# Designing a minibinder against ribosomal RNA large subunit methyltransferase H

A glutamate lies among tyrosines, arginines and leucines on the surface of our target, ribosomal RNA large subunit methyltransferase H from Syntrophobacteraceae. A 65-residue minibinder meets this site with an N-terminal loop and two helices. All structures and binding effects here come from prediction, not experiment.

Target: MKIRLLFVGKTNLPEVESGVARYVERIRRYAPITVRTVRAEKIGKKANEDLVRLKESERLLSAVEARSHLVVWDERGRLMTSEEFAAFLGDLEKRAVPETCMAVGGPLGFASTVRERANDLLSLSRMTFPHDLARLLVTEQIYRAFTILKGEPYHK

Starting binder: SMNTSLETQRILRRVYRRIRRRRRRVRRRLRRTGSEEAAEEEAEADHYIEVDEALFPAFAEQNAQ

In silico complex, binder last:
Amino acid sequence: MKIRLLFVGKTNLPEVESGVARYVERIRRYAPITVRTVRAEKIGKKANEDLVRLKESERLLSAVEARSHLVVWDERGRLMTSEEFAAFLGDLEKRAVPETCMAVGGPLGFASTVRERANDLLSLSRMTFPHDLARLLVTEQIYRAFTILKGEPYHK
Amino acid sequence: SMNTSLETQRILRRVYRRIRRRRRRVRRRLRRTGSEEAAEEEAEADHYIEVDEALFPAFAEQNAQ
Repeated sequence: MKIRLLFVGKTNLPEVESGVARYVERIRRYAPITVRTVRAEKIGKKANEDLVRLKESERLLSAVEARSHLVVWDERGRLMTSEEFAAFLGDLEKRAVPETCMAVGGPLGFASTVRERANDLLSLSRMTFPHDLARLLVTEQIYRAFTILKGEPYHK
Repeated sequence: SMNTSLETQRILRRVYRRIRRRRRRVRRRLRRTGSEEAAEEEAEADHYIEVDEALFPAFAEQNAQ
């Protein structure tokens, strides 16, 4: 099963960028993985947030192939333990899903069109996370899930 | 609480310290100017710090001076 991480906008936090890169390299030992960052819209003084959210969402969806399984990370999603998330990924592998996309939004989140396309809506926590924090945490949780599936000593 | 590695926590601690330094600068600018831009920057930094301290209370202990 191939994994694609989809982010909206670049981060100004080099520690997050390098941390994500290191976890991606570790995940690559278990599954093919790519990272794609779609362009964020500029948020000006008179920006319509709904229009910005819609444009960013459309760019993200254009990167999702019709046969891909789309997981959207959003505060409205289901909460899972690390073991439940590992079982979730294991089930996708068992079903021979060709690609799983993991989408993390920008500061304004996603339009309803992304949530409607999503096959699964997952959450890290009930609180709203800053988007840079979310992308690092999601990437680690994917790595942790693979270590659980393979019985490796990482998850406590 | 969220299950994160020590490696991730060290990364987040470095970011947390940098965001706190930025917030101090923003607060000085806000006091000097009263600008809406500085107020928005402060709120953004406050939110990041609040989330980090909720997830990792030890981060706050290192800044008790």

Each round makes substitutions in the binder and compares the result with the current lead, initially the starting design.

## The N-terminal loop and first helix

Problem: How do T8S and E37M fare in round 1?

Solution: The modelled interface deteriorates sharply, leaving no reliable placement. Binder T8 hydrogen-bonds to target Y23 and E140 and rests against L136. Serine keeps the hydroxyl but loses the methyl, which may matter, although E37M, away from the interface, could also contribute.

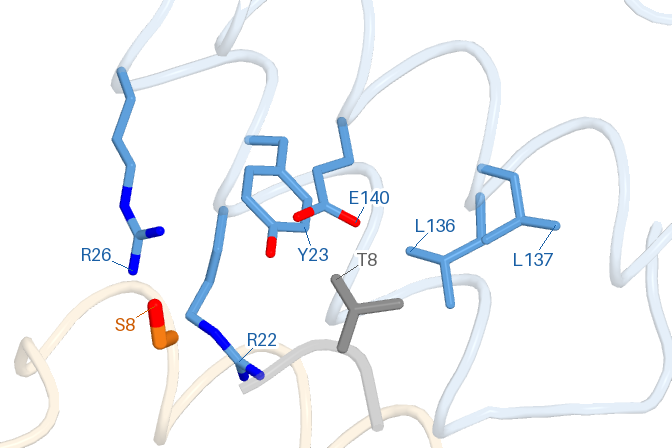
T8S near target Y23, L136 and E140, overlaid on the earlier pose, with the old side chain gray, the new orange and target residues blue. Only one of the repeated predictions is pictured each time, with dashes for its possible hydrogen bonds; some don't hold up in repeat predictions, and the text doesn't count them.

Problem: What follows from S5T and V15H in round 2?

Solution: They score far below the lead, with no dependable pose. Binder S5 hydrogen-bonds to target Y23, E140 and Y154, while binder V15 lies against target L13 and E15. Either larger replacement might crowd its neighbours.

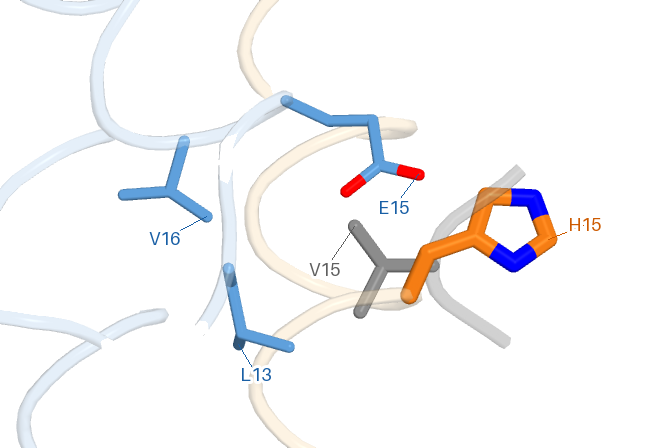
V15H beside target L13, E15 and V16, overlaid on the earlier pose.

Problem: Round 3 pairs S5T with E7K; what happens?

Solution: The pair is predicted to impair binding severely, and docking becomes uncertain. Binder E7 forms salt bridges with target R22 and R26, which would probably repel lysine. S5T remains a suspect too.

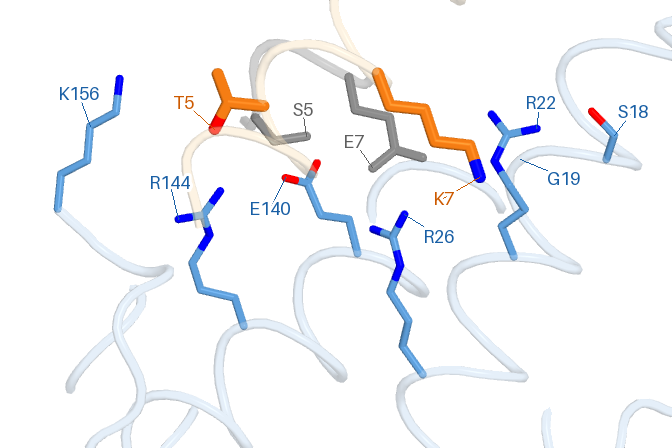
S5T and E7K near target R22, R26 and E140, overlaid on the earlier pose.

Problem: What about S5R and E7M in round 4?

Solution: Again the modelled interface deteriorates greatly, without a trustworthy pose. Methionine cannot pair with the target's arginines, and arginine is probably too long for the hydrogen-bond network around binder S5.

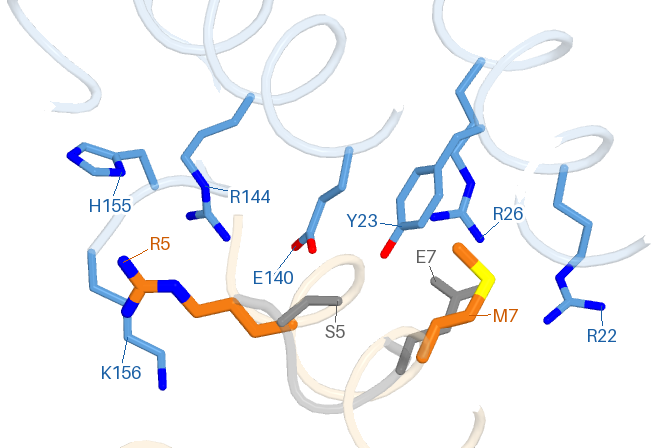
S5R and E7M near target Y23, R26 and E140, overlaid on the earlier pose.

Problem: Round 5 combines I11V, L12T and V51G; how do they score?

Solution: Far below the lead, with the binder's position unresolved. Binder I11 and L12 cover target L136, and V51, on the second helix, covers target M127, F129 and P130. Each substitution removes nonpolar bulk, plausibly loosening the fit.

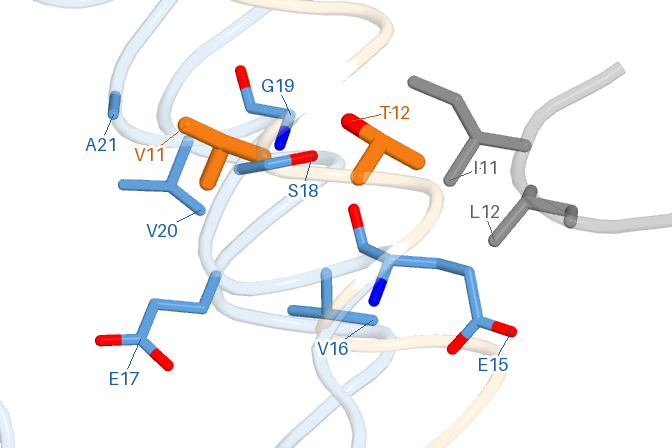
L12T and I11V near target E15, V16 and G19, overlaid on the earlier pose.

Problem: What do N3L and I19T do in round 6?

Solution: They are predicted to impair binding greatly, and no credible pose emerges. Leucine cannot make binder N3's side-chain hydrogen bond to target H155. Threonine puts a hydroxyl where binder I19 grazes the nonpolar target L13. This round cannot separate the effects.

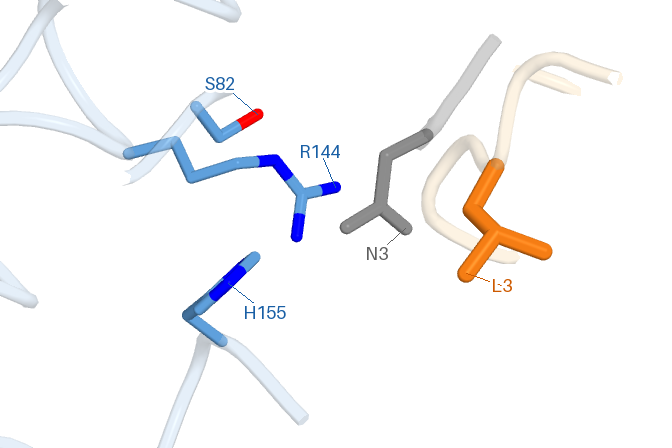
N3L with target S82, R144 and H155.

Problem: Where do M2T and R18V leave round 7?

Solution: Far below the lead, without a settled pose. Binder M2 nestles against target L124, F129 and L137, while R18 touches target P14 and salt-bridges to E15. The shorter replacements probably sacrifice both nonpolar reach and charge pairing.

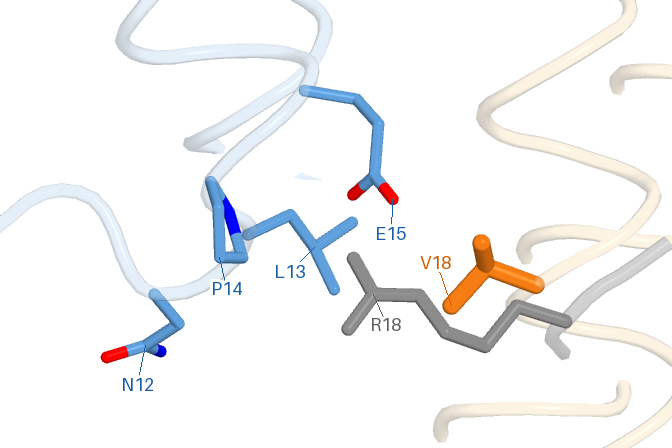
R18V with target L13, P14 and E15.

## The nonpolar patches around target L13 and F129

Problem: How do H47Y and Y48F compare in round 8?

Solution: They score level with the lead, which stays. Binder Y47 keeps histidine's hydrogen bond to the target T128 backbone and adds contact with F129, though binder V51 loses target M127. Binder F48 still meets target L13 and P130, suggesting the ring matters more than the hydroxyl.

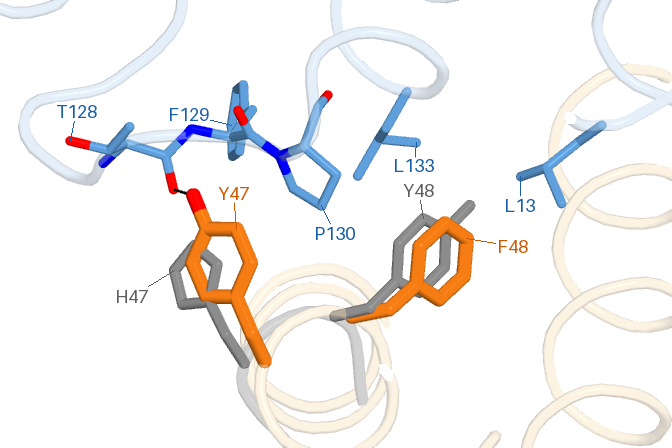
H47Y and Y48F with target L13, T128, F129 and P130.

Problem: What comes of M2F and H47R in round 9?

Solution: Predicted binding hardly changes, and neither is kept. Binder F2 retains target L124 and L137 but loses F129, and R47 finds no lasting partner. Target E140 trades hydrogen bonds with binder S5 for one with T4, which may partly compensate.

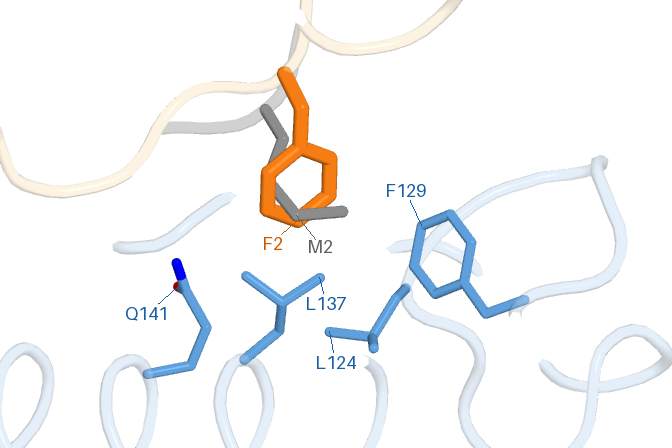
M2F with target L124, F129 and L137.

Problem: Round 10 brings V15A and D52F; what is the result?

Solution: The modelled interface improves, making this the current lead. Binder A15 only brushes target L13 and E15, while binder R18 gains packing against target E15, and T8 against E140. Alanine may let the helix settle, and phenylalanine may suit the nearby target L133 better than a charge does.

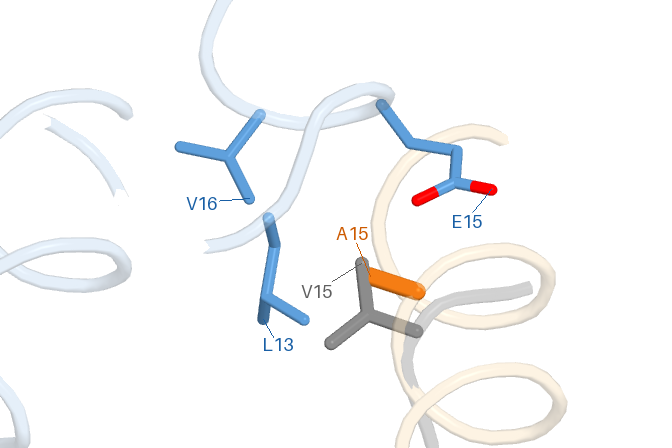
V15A with target L13, E15 and V16.

## The polar site and its margins

Problem: How does the lead respond to E7Q and E36D in round 11?

Solution: The pair is predicted to impair binding. Binder Q7 keeps a hydrogen bond to target R26 but forfeits the salt bridges to R22 and R26. The shorter D36 loses a salt bridge to target K45. Lost charge pairing is the likely cost.

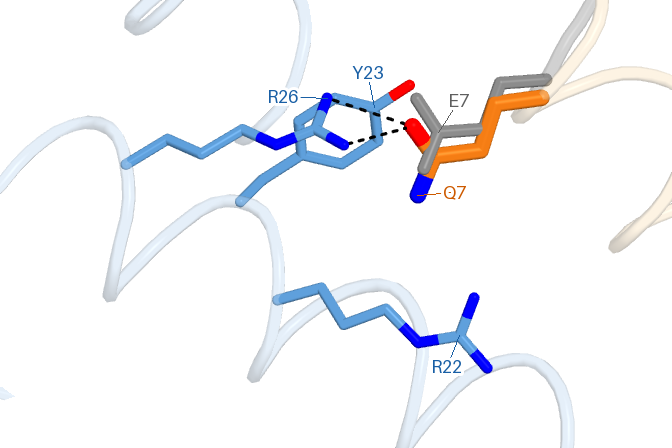
E7Q with target R22, Y23 and R26.

Problem: What do T4V, I19V and E44V bring in round 12?

Solution: They score above the lead, and all carry forward. Binder V4 and V19 turn glancing contacts into packing against target L137 and L13, respectively, while V44 has no stable partner. Binder N3 also gains a hydrogen bond to target S82. Closer nonpolar fit may explain the gain.

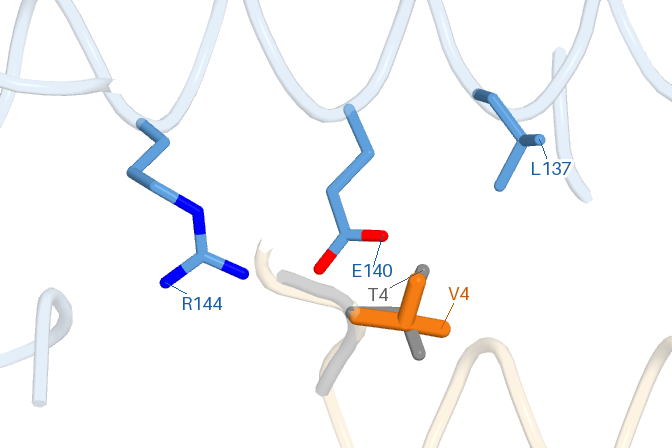
T4V with target L137, E140 and R144.

Problem: Round 13 tries V4E and S5F; what changes?

Solution: The modelled interface deteriorates. Binder E4 reaches target Y143 and Y154, but F5 loses serine's hydrogen bonds, and M2 leaves its nonpolar patch. A bulky ring without a hydroxyl probably displaces the loop.

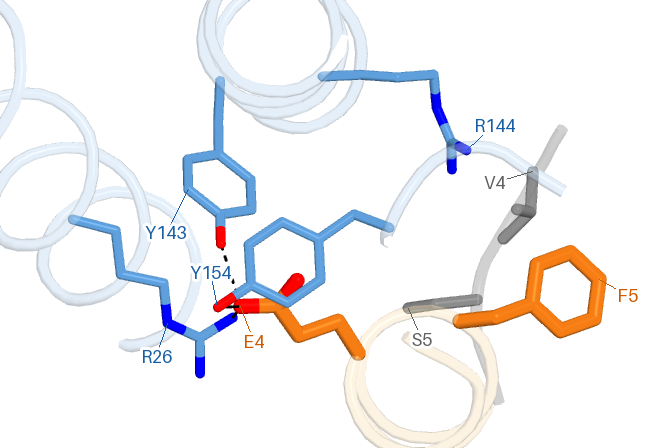
V4E and S5F with target Y143, R144 and Y154, the old binder overlaid on the new pose.

Problem: How do N3L, V26T and F52L score in round 14?

Solution: About even with the lead, so none is adopted. Binder L3 loses target S82 but keeps the backbone hydrogen bonds to Q141 and R144. Binder L52 covers target L133 as F52 does in the lead, and position 26 stays clear. This casts suspicion on I19T in round 6, though the background differs.

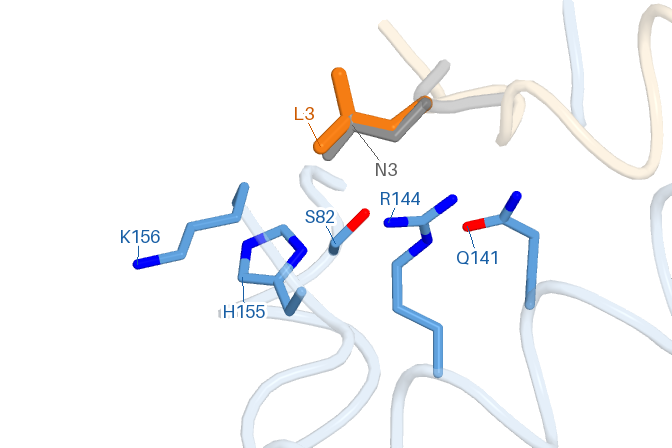
N3L with target S82, Q141 and R144.

## The helix faces

Problem: What effect do E7W, L12K and V51Y have in round 15?

Solution: They are predicted to impair binding drastically, leaving the pose in doubt. Tryptophan removes the charge facing target R22 and R26, lysine brings charge toward target L133 and L136, and tyrosine may overfill the space by target F129. Any could be responsible.

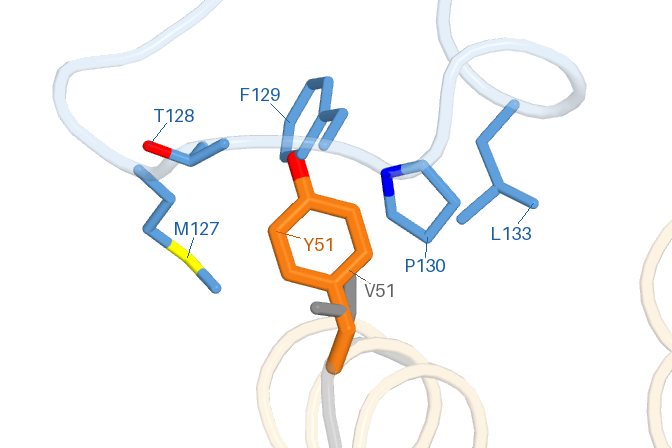
V51Y near target M127, F129 and P130, overlaid on the earlier pose.

Problem: And E7A, R18N and R22L in round 16?

Solution: The modelled interface deteriorates steeply. Binder A7 loses its salt bridges, N18 offers target E15 only a hydrogen bond, and L22 loses a faint contact with target N12 and L13. Binder N3 sheds contacts too. The missing charge pairs probably account for much of this.

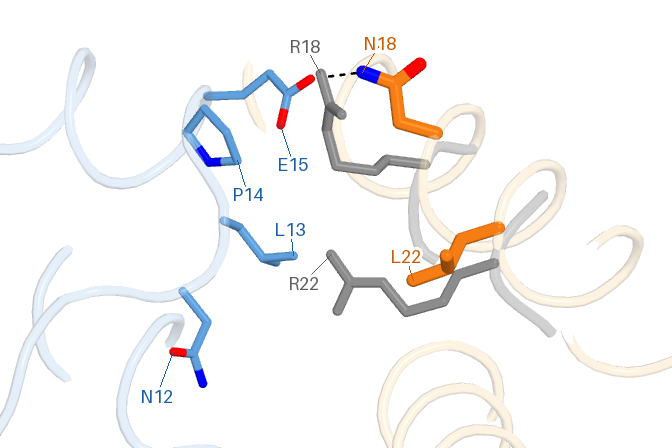
R18N and R22L with target N12, L13, P14 and E15.

Problem: How do V4D and F52M fare in round 17?

Solution: Predicted binding is essentially unchanged, and the lead stands. Binder D4 gives up target L137 and N3 loses hydrogen bonds, perhaps offset by binder H47 engaging target T128. Binder M52 still covers target L133.

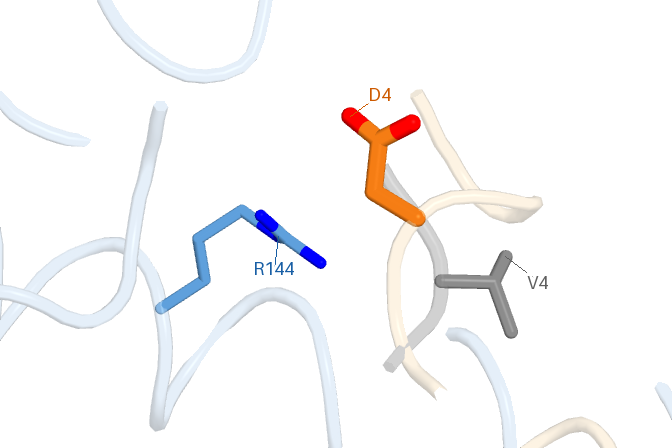
V4D with target R144, the old binder overlaid on the new pose.

Problem: What do E41L and P57A do in round 18?

Solution: They are predicted to improve binding and become the lead. Neither position steadily touches the target, before or after. Binder N3 gains packing against target H155 while M2 loses target F129 and L137, so contacts do not explain the gain. Replacing proline might steady the second helix.

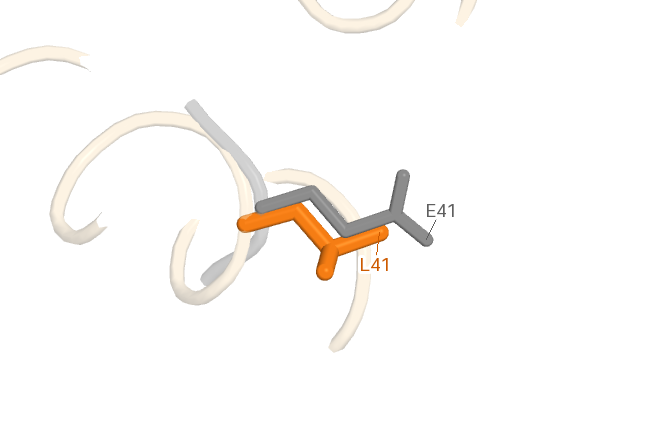
E41L, with no target residue close enough to draw.

## What the target asks of a binder

The round 18 design is the best overall and scores far above the start, with a confidently modelled interface. It carries T4V, V15A, I19V, E41L, E44V, D52F and P57A.

Final binder: SMNVSLETQRILRRAYRRVRRRRRRVRRRLRRTGSEEAAELEAVADHYIEVFEALFAAFAEQNAQ

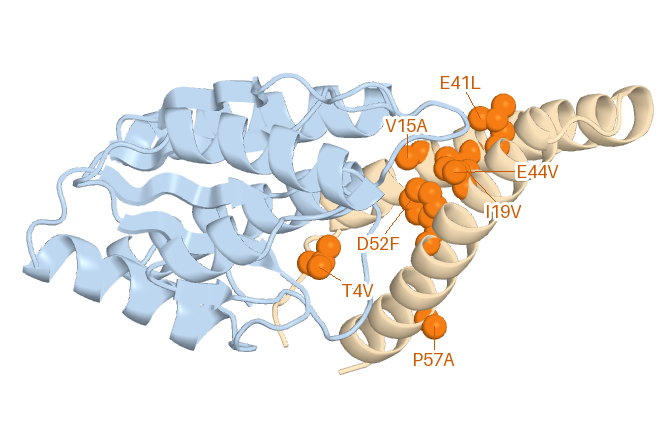
The final complex, with the target pale blue, the binder pale orange and substituted side chains as orange spheres.

The predictions favor small hydroxyl-bearing residues, binder S5 and T8, at target Y23 and E140. They also favor opposite charges: binder E7 against target R22 and R26, and binder R18 against target E15. Every variant altering one of these positions scores lower, though always alongside other substitutions. Binder position 3 appears to work mainly through its backbone.

Around this polar core, the models prefer fitted nonpolar side chains: a large one at binder position 2 for target L124, I11 and L12 for target L136, V19 and an aromatic residue at 48 for target L13, and V51 and L55 for target F129. Phenylalanine, leucine and methionine at binder position 52 all suit target L133. Alanine works at binder position 15, while 4 and 47 tolerate variety.

The predictions argue against enlarging binder position 5, removing the charges at 7 or 18, making 12 or 19 polar, and greatly changing the size of 51.